The target is a histidine kinase from Nostocales, and the sequence used may represent a single domain. The binding site is largely helical, with nonpolar side chains flanked by charged ones, and takes in the target's N-terminal loop.

Target sequence: MNNLSTKDLNRLRSQAKIIMNRVEIFIETYLLEAPPDENLINEALQEIIKATNSLTAAASKMKTAETAHKLNG

Starting design, an 87-residue minibinder: PSEGEEVKDPELRRAAEEFIAAAKRFFDALDELIERLRPYSEEPAVILAREVIAERYTPLLRKYLGGPRPERMIRIYRELIREYEAQ

The binder meets this site with an N-terminal loop and three helices. Each trial makes one or more replacements in the incumbent, the best design up to that point. All structures and outcomes are computed from models of the interface rather than measured.

## Trial 1

Ala22Glu and Leu61Phe alter a helix 1 alanine lying against target Ser54 and Leu55 and a helix 3 leucine touching target Leu12. Where these replacements are made, predicted affinity climbs, and the variant becomes the incumbent. Both residues keep their partners, while Glu22 also reaches target Ala58 and Phe61 reaches target Gln15. The larger side chains may cover more surface, but their contributions cannot be separated.

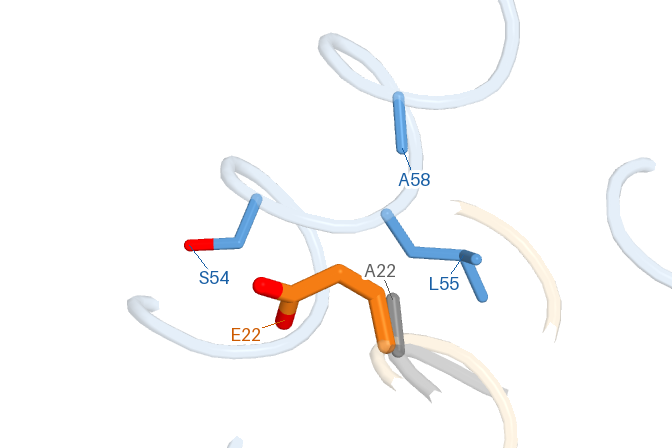
Ala22Glu, with the old side chain gray, the new one orange, and target Ser54, Leu55 and Ala58 blue. Only one of the repeated predictions is pictured each time, with dashes for its possible hydrogen bonds; the text goes by what most predictions agree on, which may be fewer bonds.

## Trial 2

Glu5Asn, Phe19Trp and Ala23Gly come together. Binder Glu5 shares a backbone hydrogen bond with target Thr6, Phe19 nestles among target residues including Leu12, Leu55 and Met62, and Ala23 grazes target Leu55. If these replacements were made, binding would probably be severely compromised. The variant cannot be placed reliably on the target and is dropped. Tryptophan may crowd the pocket and glycine may loosen helix 1, though neither is tested alone.

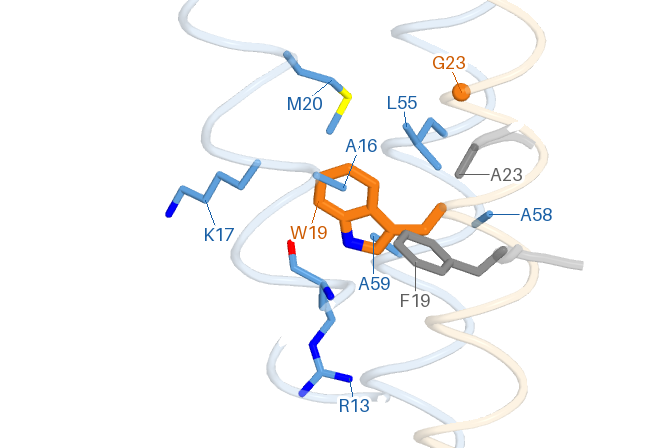
Phe19Trp and Ala23Gly laid onto the incumbent's pose, near target Arg13, Ala16, Met20 and Leu55.

## Trial 3

Leu30Ala shortens a helix 1 side chain that contacts target Val23 and Ile48. Its predicted consequence is that binding worsens greatly, so leucine stays. No dependable bound arrangement emerges. Alanine suits a helix well, which makes lost hydrophobic packing the likelier cause: a methyl group probably cannot bridge these two target residues.

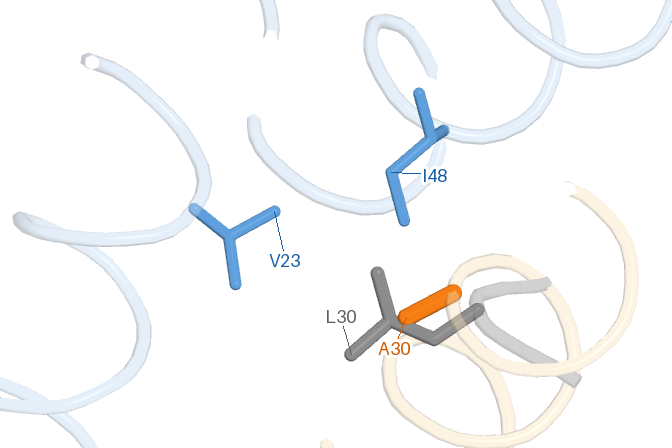
Leu30Ala beside target Val23 and Ile48.

## Trial 4

Glu3Asp changes a loop residue that brushes target Thr6 and Lys7, Glu22Ala removes the glutamate against target Ser54, Leu55 and Ala58, and Pro44Lys replaces a helix 2 proline resting on target Phe26 and Tyr30. Modelled binding shows a gain over the incumbent, and all three are carried forward.

Lys44 keeps both aromatic partners and adds a hydrogen bond to the backbone of target Tyr30. Asp3 makes a backbone hydrogen bond to target Ser5, although it lies near the like-charged target Asp8. The new bonds may outweigh both that repulsion and the reduced reach of Ala22, which touches only target Leu55.

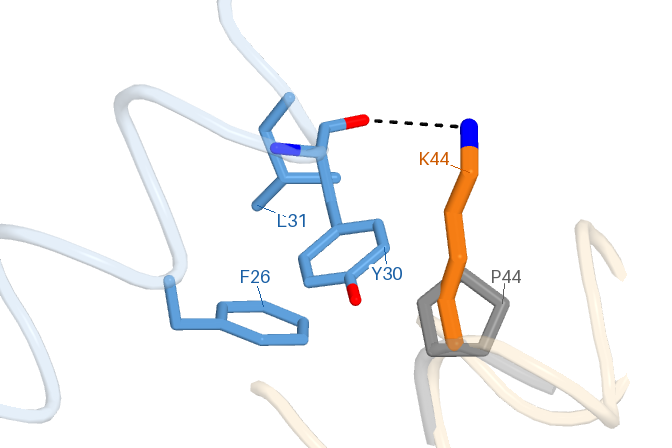
Pro44Lys with target Phe26, Tyr30 and Leu31.

## Trial 5

Glu6Gln alters a residue that skims the target's N-terminal loop. Tyr64Trp replaces a helix 3 ring that lies against target Leu4, Asp8 and Leu12 and hydrogen-bonds to Asp8 and the Asn3 backbone. Where both are made, predicted affinity is preserved, and the incumbent stands. Trp64 keeps the Asp8 bond and spreads over target Met1 and Asn2, but loses the Asn3 bond. Gln6 forms its own bond to Asn3, so gains and losses may cancel.

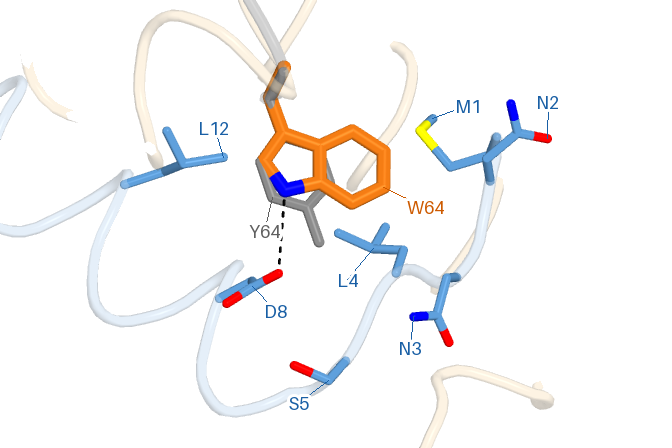
Tyr64Trp with target Met1 through Ser5, Asp8 and Leu12.

## Trial 6

Ala15Trp enlarges a helix 1 residue touching target Lys61 and Met62, while Tyr64Asn removes the ring bonded to target Asn3 and Asp8. With these replacements, binding would probably be compromised, and neither is kept. Trp15 finds no new partners. Asn64 still touches target Leu4 and Leu12 but makes neither hydrogen bond, and binder Val7 loses its hold on target Leu4. Asparagine may be too short here, although Trp15 could also contribute.

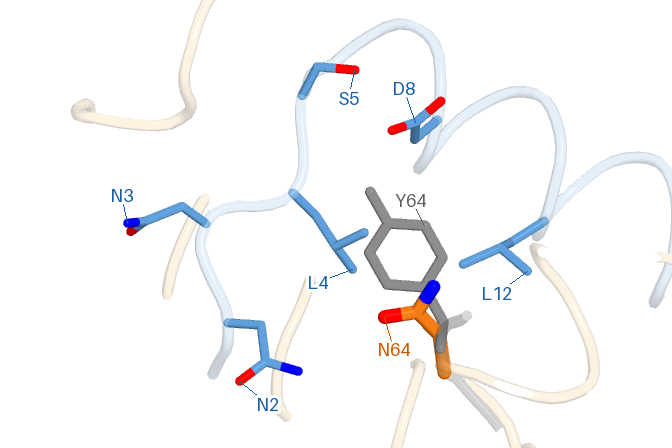
Tyr64Asn near target Asn3, Leu4, Asp8 and Leu12.

## Trial 7

Ile47Val trims a helix 2 residue lying on target Phe26 and Tyr30, and Tyr64Trp again replaces the partner of target Asn3 and Asp8. The computed consequence is that binding worsens, leaving the incumbent in place. Val47 retains both aromatic contacts, while Trp64 this time makes no hydrogen bond to the target. Since tryptophan is tolerated in trial 5, the smaller valine is a suspect, but the missing Asp8 bond or the absence of Gln6 may matter too.

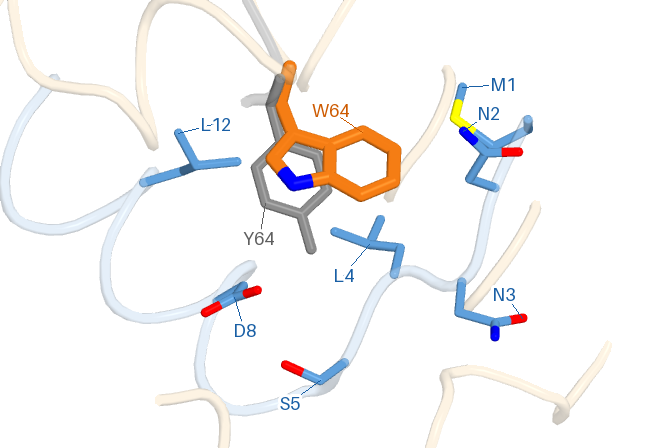
Tyr64Trp beside target Asn2, Leu4, Asp8 and Leu12.

## Trial 8

Glu5Ser, Phe26Ser and Ala29Phe are combined. Binder Glu5 bonds through its backbone to target Thr6, binder Phe26 sits among target Ile19, Met20, Ala51 and Leu55, and Ala29 touches target Ile48. Predicted binding shows a large loss relative to the incumbent. The variant has no trustworthy pose and is discarded. Serine plausibly leaves a nonpolar hollow empty, and phenylalanine at position 29 may not fit.

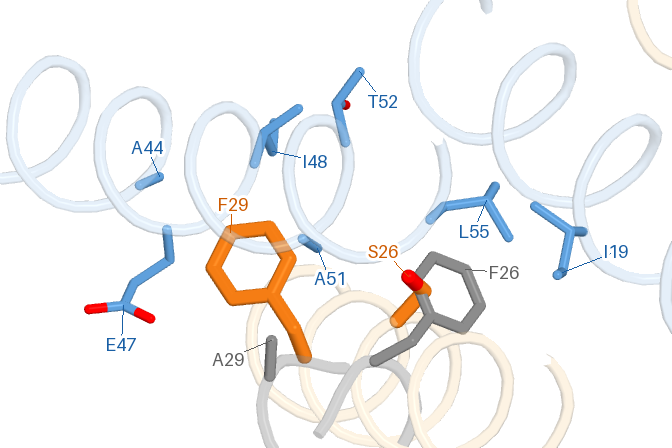
Phe26Ser and Ala29Phe with target Ile19, Ile48, Ala51 and Leu55.

## Trial 9

Leu37Phe, Ile47Thr and Phe61Met involve all three helices. Binder Leu37 contacts target Phe26 and Ile41, Ile47 contacts target Phe26 and Tyr30, and Phe61 now only grazes target Gln15. Where these replacements are made, predicted affinity slips, and none is retained. Phe37 adds target Tyr30 and Met61 reaches target Leu12, Gln15, Ala16 and Ile19. However, Thr47 holds no consistent contact, and binder Lys44 loses its hydrogen bond. Together with trial 7, this suggests that position 47 benefits from isoleucine's nonpolar bulk.

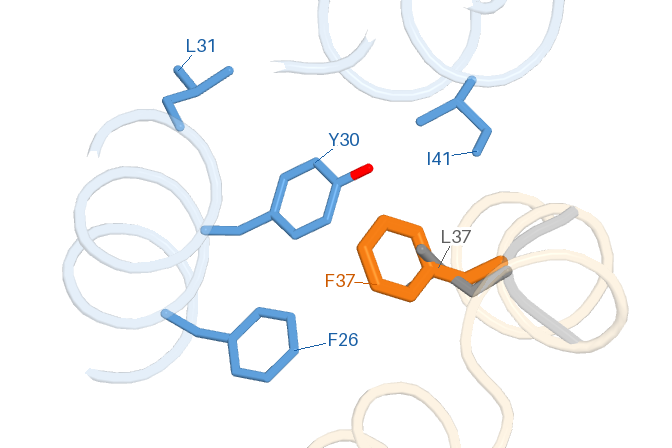
Leu37Phe among target Phe26, Tyr30, Leu31 and Ile41.

## Trial 10

Phe26Gln puts an amide in place of the binder ring lying among target Ile19, Met20, Ala51 and Leu55. If it were made, binding would probably be weakened, so phenylalanine remains. Gln26 hydrogen-bonds to target Thr52 but keeps only Ala51 of the former partners. The polar bond apparently does not repay the lost hydrophobic burial.

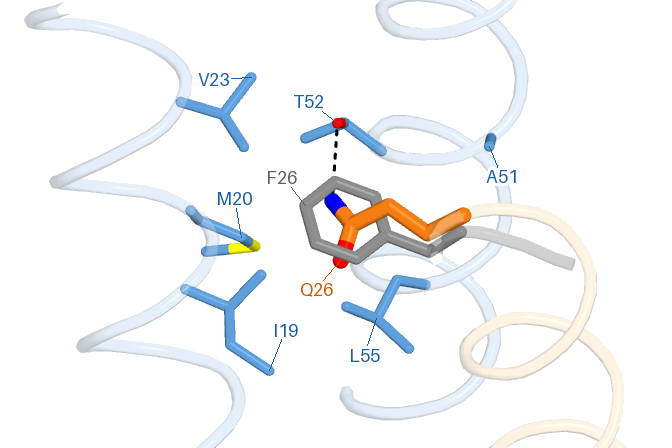
Phe26Gln with target Ile19, Met20, Ala51, Thr52 and Leu55.

## Trial 11

Glu5Asp shortens the loop residue whose backbone bonds to target Thr6. The predicted consequence is that binding holds, and the incumbent is unchanged. Asp5 preserves that pairing and adds hydrogen bonds to target Ser5 and the Lys7 backbone, while binder Asp3 loses its bond to Ser5. Such polar contacts compete with water, so rearranging them may yield little.

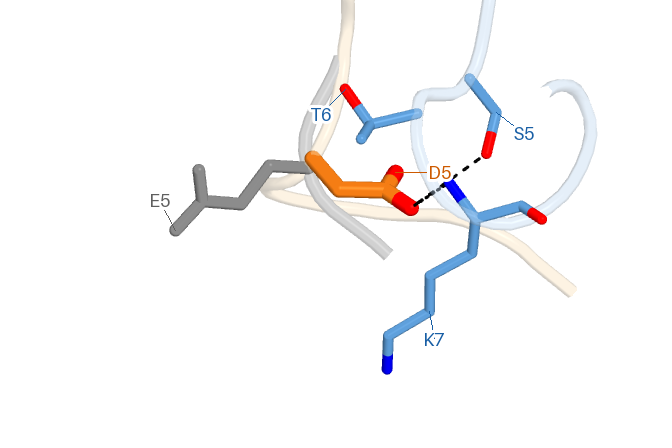
Glu5Asp alongside target Ser5, Thr6 and Lys7.

## Trial 12

Phe19Trp, Ala29Thr and Leu37Val all fall in helix 1. Phe19 occupies the pocket formed by target Leu12, Arg13, Leu55, Ala58, Ala59 and Met62, Ala29 meets target Ile48, and Leu37 meets target Phe26 and Ile41. Modelled binding shows a loss relative to the incumbent, which is retained. Trp19 stays in the pocket and Thr29 gains neighbours, but Val37 exchanges both its partners for target Leu31. The shorter valine may be responsible, as may the addition of two beta-branched residues to a helix.

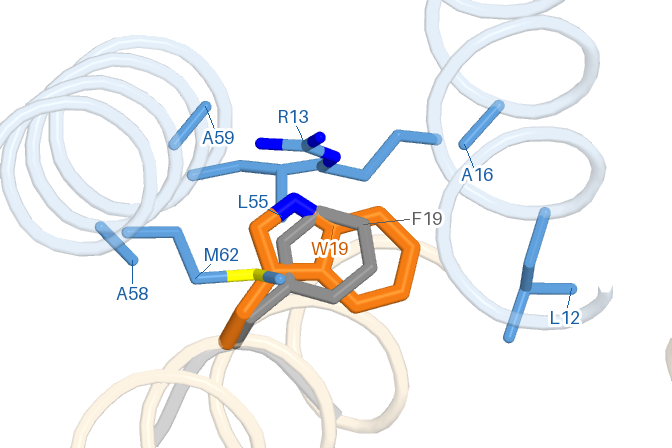
Phe19Trp among target Leu12, Arg13, Ala16, Leu55 and Met62.

## Trial 13

Ala23Trp places a large ring where binder alanine scarcely reaches target Leu55. Where it is made, computed affinity is about the same, and it is not adopted. Trp23 contacts target Leu12, Gln15, Ala16 and Leu55, but binder Ile20 and Phe27 lose target Met1 and Ile19, respectively. There seems to be room for bulk, at some cost to neighbouring contacts.

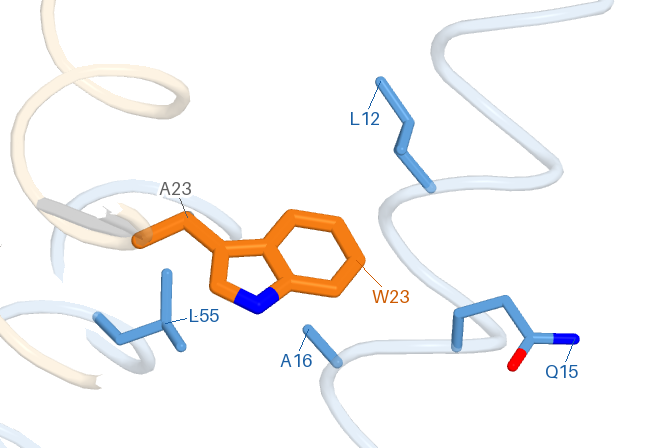
Ala23Trp with target Leu12, Gln15, Ala16 and Leu55.

## Trial 14

Val7Trp alters a loop residue that pairs with the backbone of target Leu4 and touches Thr6, while Phe19Leu shrinks the ring between target Leu12, Leu55 and Met62. If both were made, binding would probably be compromised, so the incumbent continues. Leu19 reaches only target Ala58, Ala59 and Met62. Trp7 still touches Leu4, but the backbone bonds from binder positions 3, 5 and 7 disappear. An underfilled pocket or a displaced loop could each explain the loss.

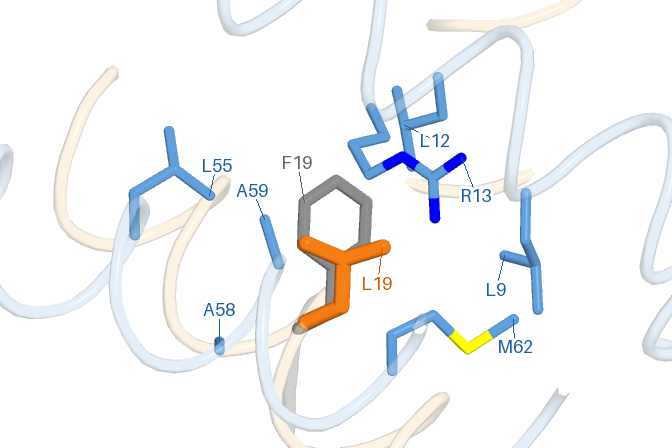
Phe19Leu near target Leu12, Arg13, Leu55, Ala58 and Met62.

## Trial 15

Phe26Leu substitutes a smaller nonpolar side chain for the binder ring contacting target Ile19, Met20, Ala51 and Leu55. The expected consequence is that binding worsens, and the replacement is set aside. Leu26 touches only Ala51. Since glutamine loses the same partners, this position probably needs the ring's reach as well as its hydrophobicity.

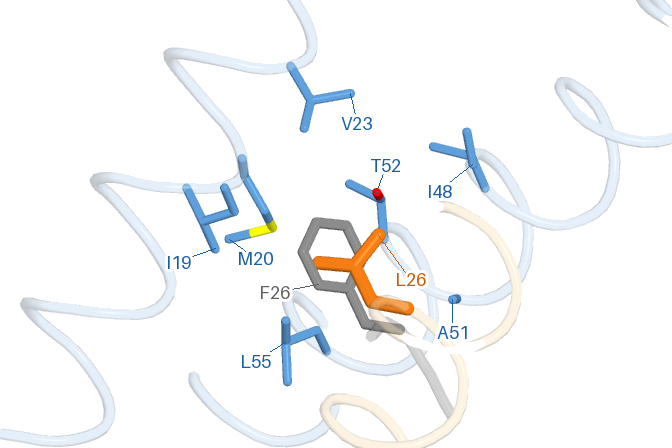
Phe26Leu with target Ile19, Met20, Val23, Ala51 and Leu55.

## Trial 16

Tyr57Lys changes a helix 2 residue that has no persistent contact with the target. Predicted binding shows a gain over the incumbent, and the variant takes its place. Lys57 likewise makes no lasting contact, so its own interactions do not explain the result. The effect may be indirect: binder Val7 gains target Ser5, binder Phe26 gains target Val23, and Glu55 hydrogen-bonds to target Gln15, although binder Arg13 loses target Leu4.

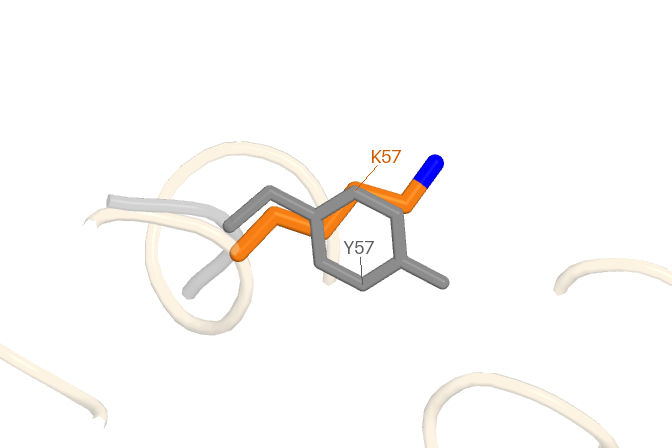
Tyr57Lys, with no target residue close enough to be drawn.

## Trial 17

Gly4Thr alters a loop residue that lightly touches target Ser5, Thr6 and Lys7. Arg36Leu replaces a helix 1 arginine that forms a salt bridge with target Glu43 and a hydrogen bond to the Leu40 backbone. Where both are made, predicted affinity is preserved, and neither is carried forward. Thr4 remains peripheral, while Leu36 lies against target Leu40 and Ile41. Nonpolar packing may compensate for the lost polar bonds.

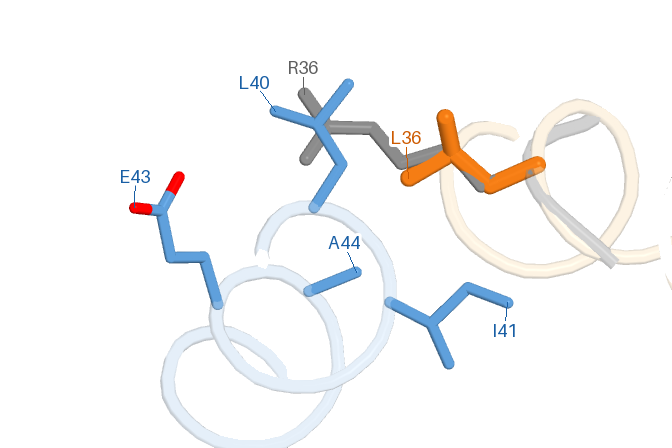
Arg36Leu beside target Leu40, Ile41, Glu43 and Ala44.

## Final design and target preferences

The best design is that of trial 16, which carries Glu3Asp, Pro44Lys, Tyr57Lys and Leu61Phe. Its interface is modelled with confidence, and it is predicted to bind far better than the starting design.

Final sequence: PSDGEEVKDPELRRAAEEFIAAAKRFFDALDELIERLRPYSEEKAVILAREVIAERKTPLFRKYLGGPRPERMIRIYRELIREYEAQ

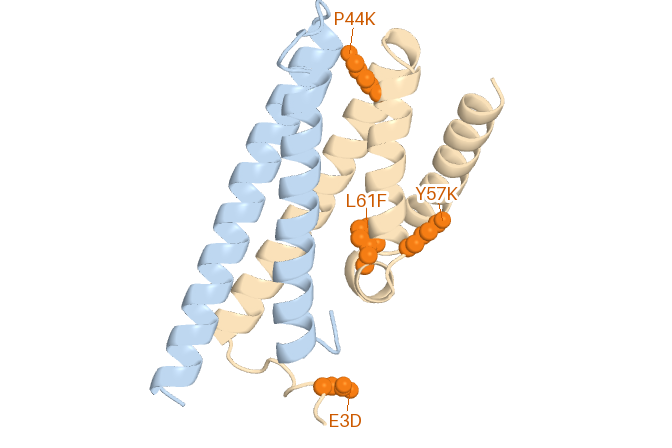
The final complex, with the target pale blue, the binder pale orange and side chains that differ from the start as orange spheres.

The predictions favor a hydrophobic stripe along binder helix 1. Single replacements give the clearest support to Phe26, whose ring spans target Ile19, Met20, Ala51 and Leu55, and to Leu30, which bridges target Val23 and Ile48. Combined replacements suggest, less directly, keeping Phe19 in its pocket and the nonpolar bulk of Leu37 and Ile47 against target Phe26.

Around this core, the predictions favor backbone pairing of binder positions 5 and 7 with target Thr6 and Leu4, an aromatic hydrogen-bond donor at position 64 facing target Asp8, and lysine at position 57, away from direct contact. Lys44, bonded to the backbone of target Tyr30, belongs to a favorable combination, as do Asp3 and Phe61, but none is assessed alone. Binder positions 5, 23 and 36 accept aspartate, tryptophan and leucine, respectively, without clear benefit.

The predictions disfavor smaller or polar side chains in the hydrophobic core, and variants that disturb the loop's backbone pairing. Extra contacts elsewhere do not appear to make up for those losses.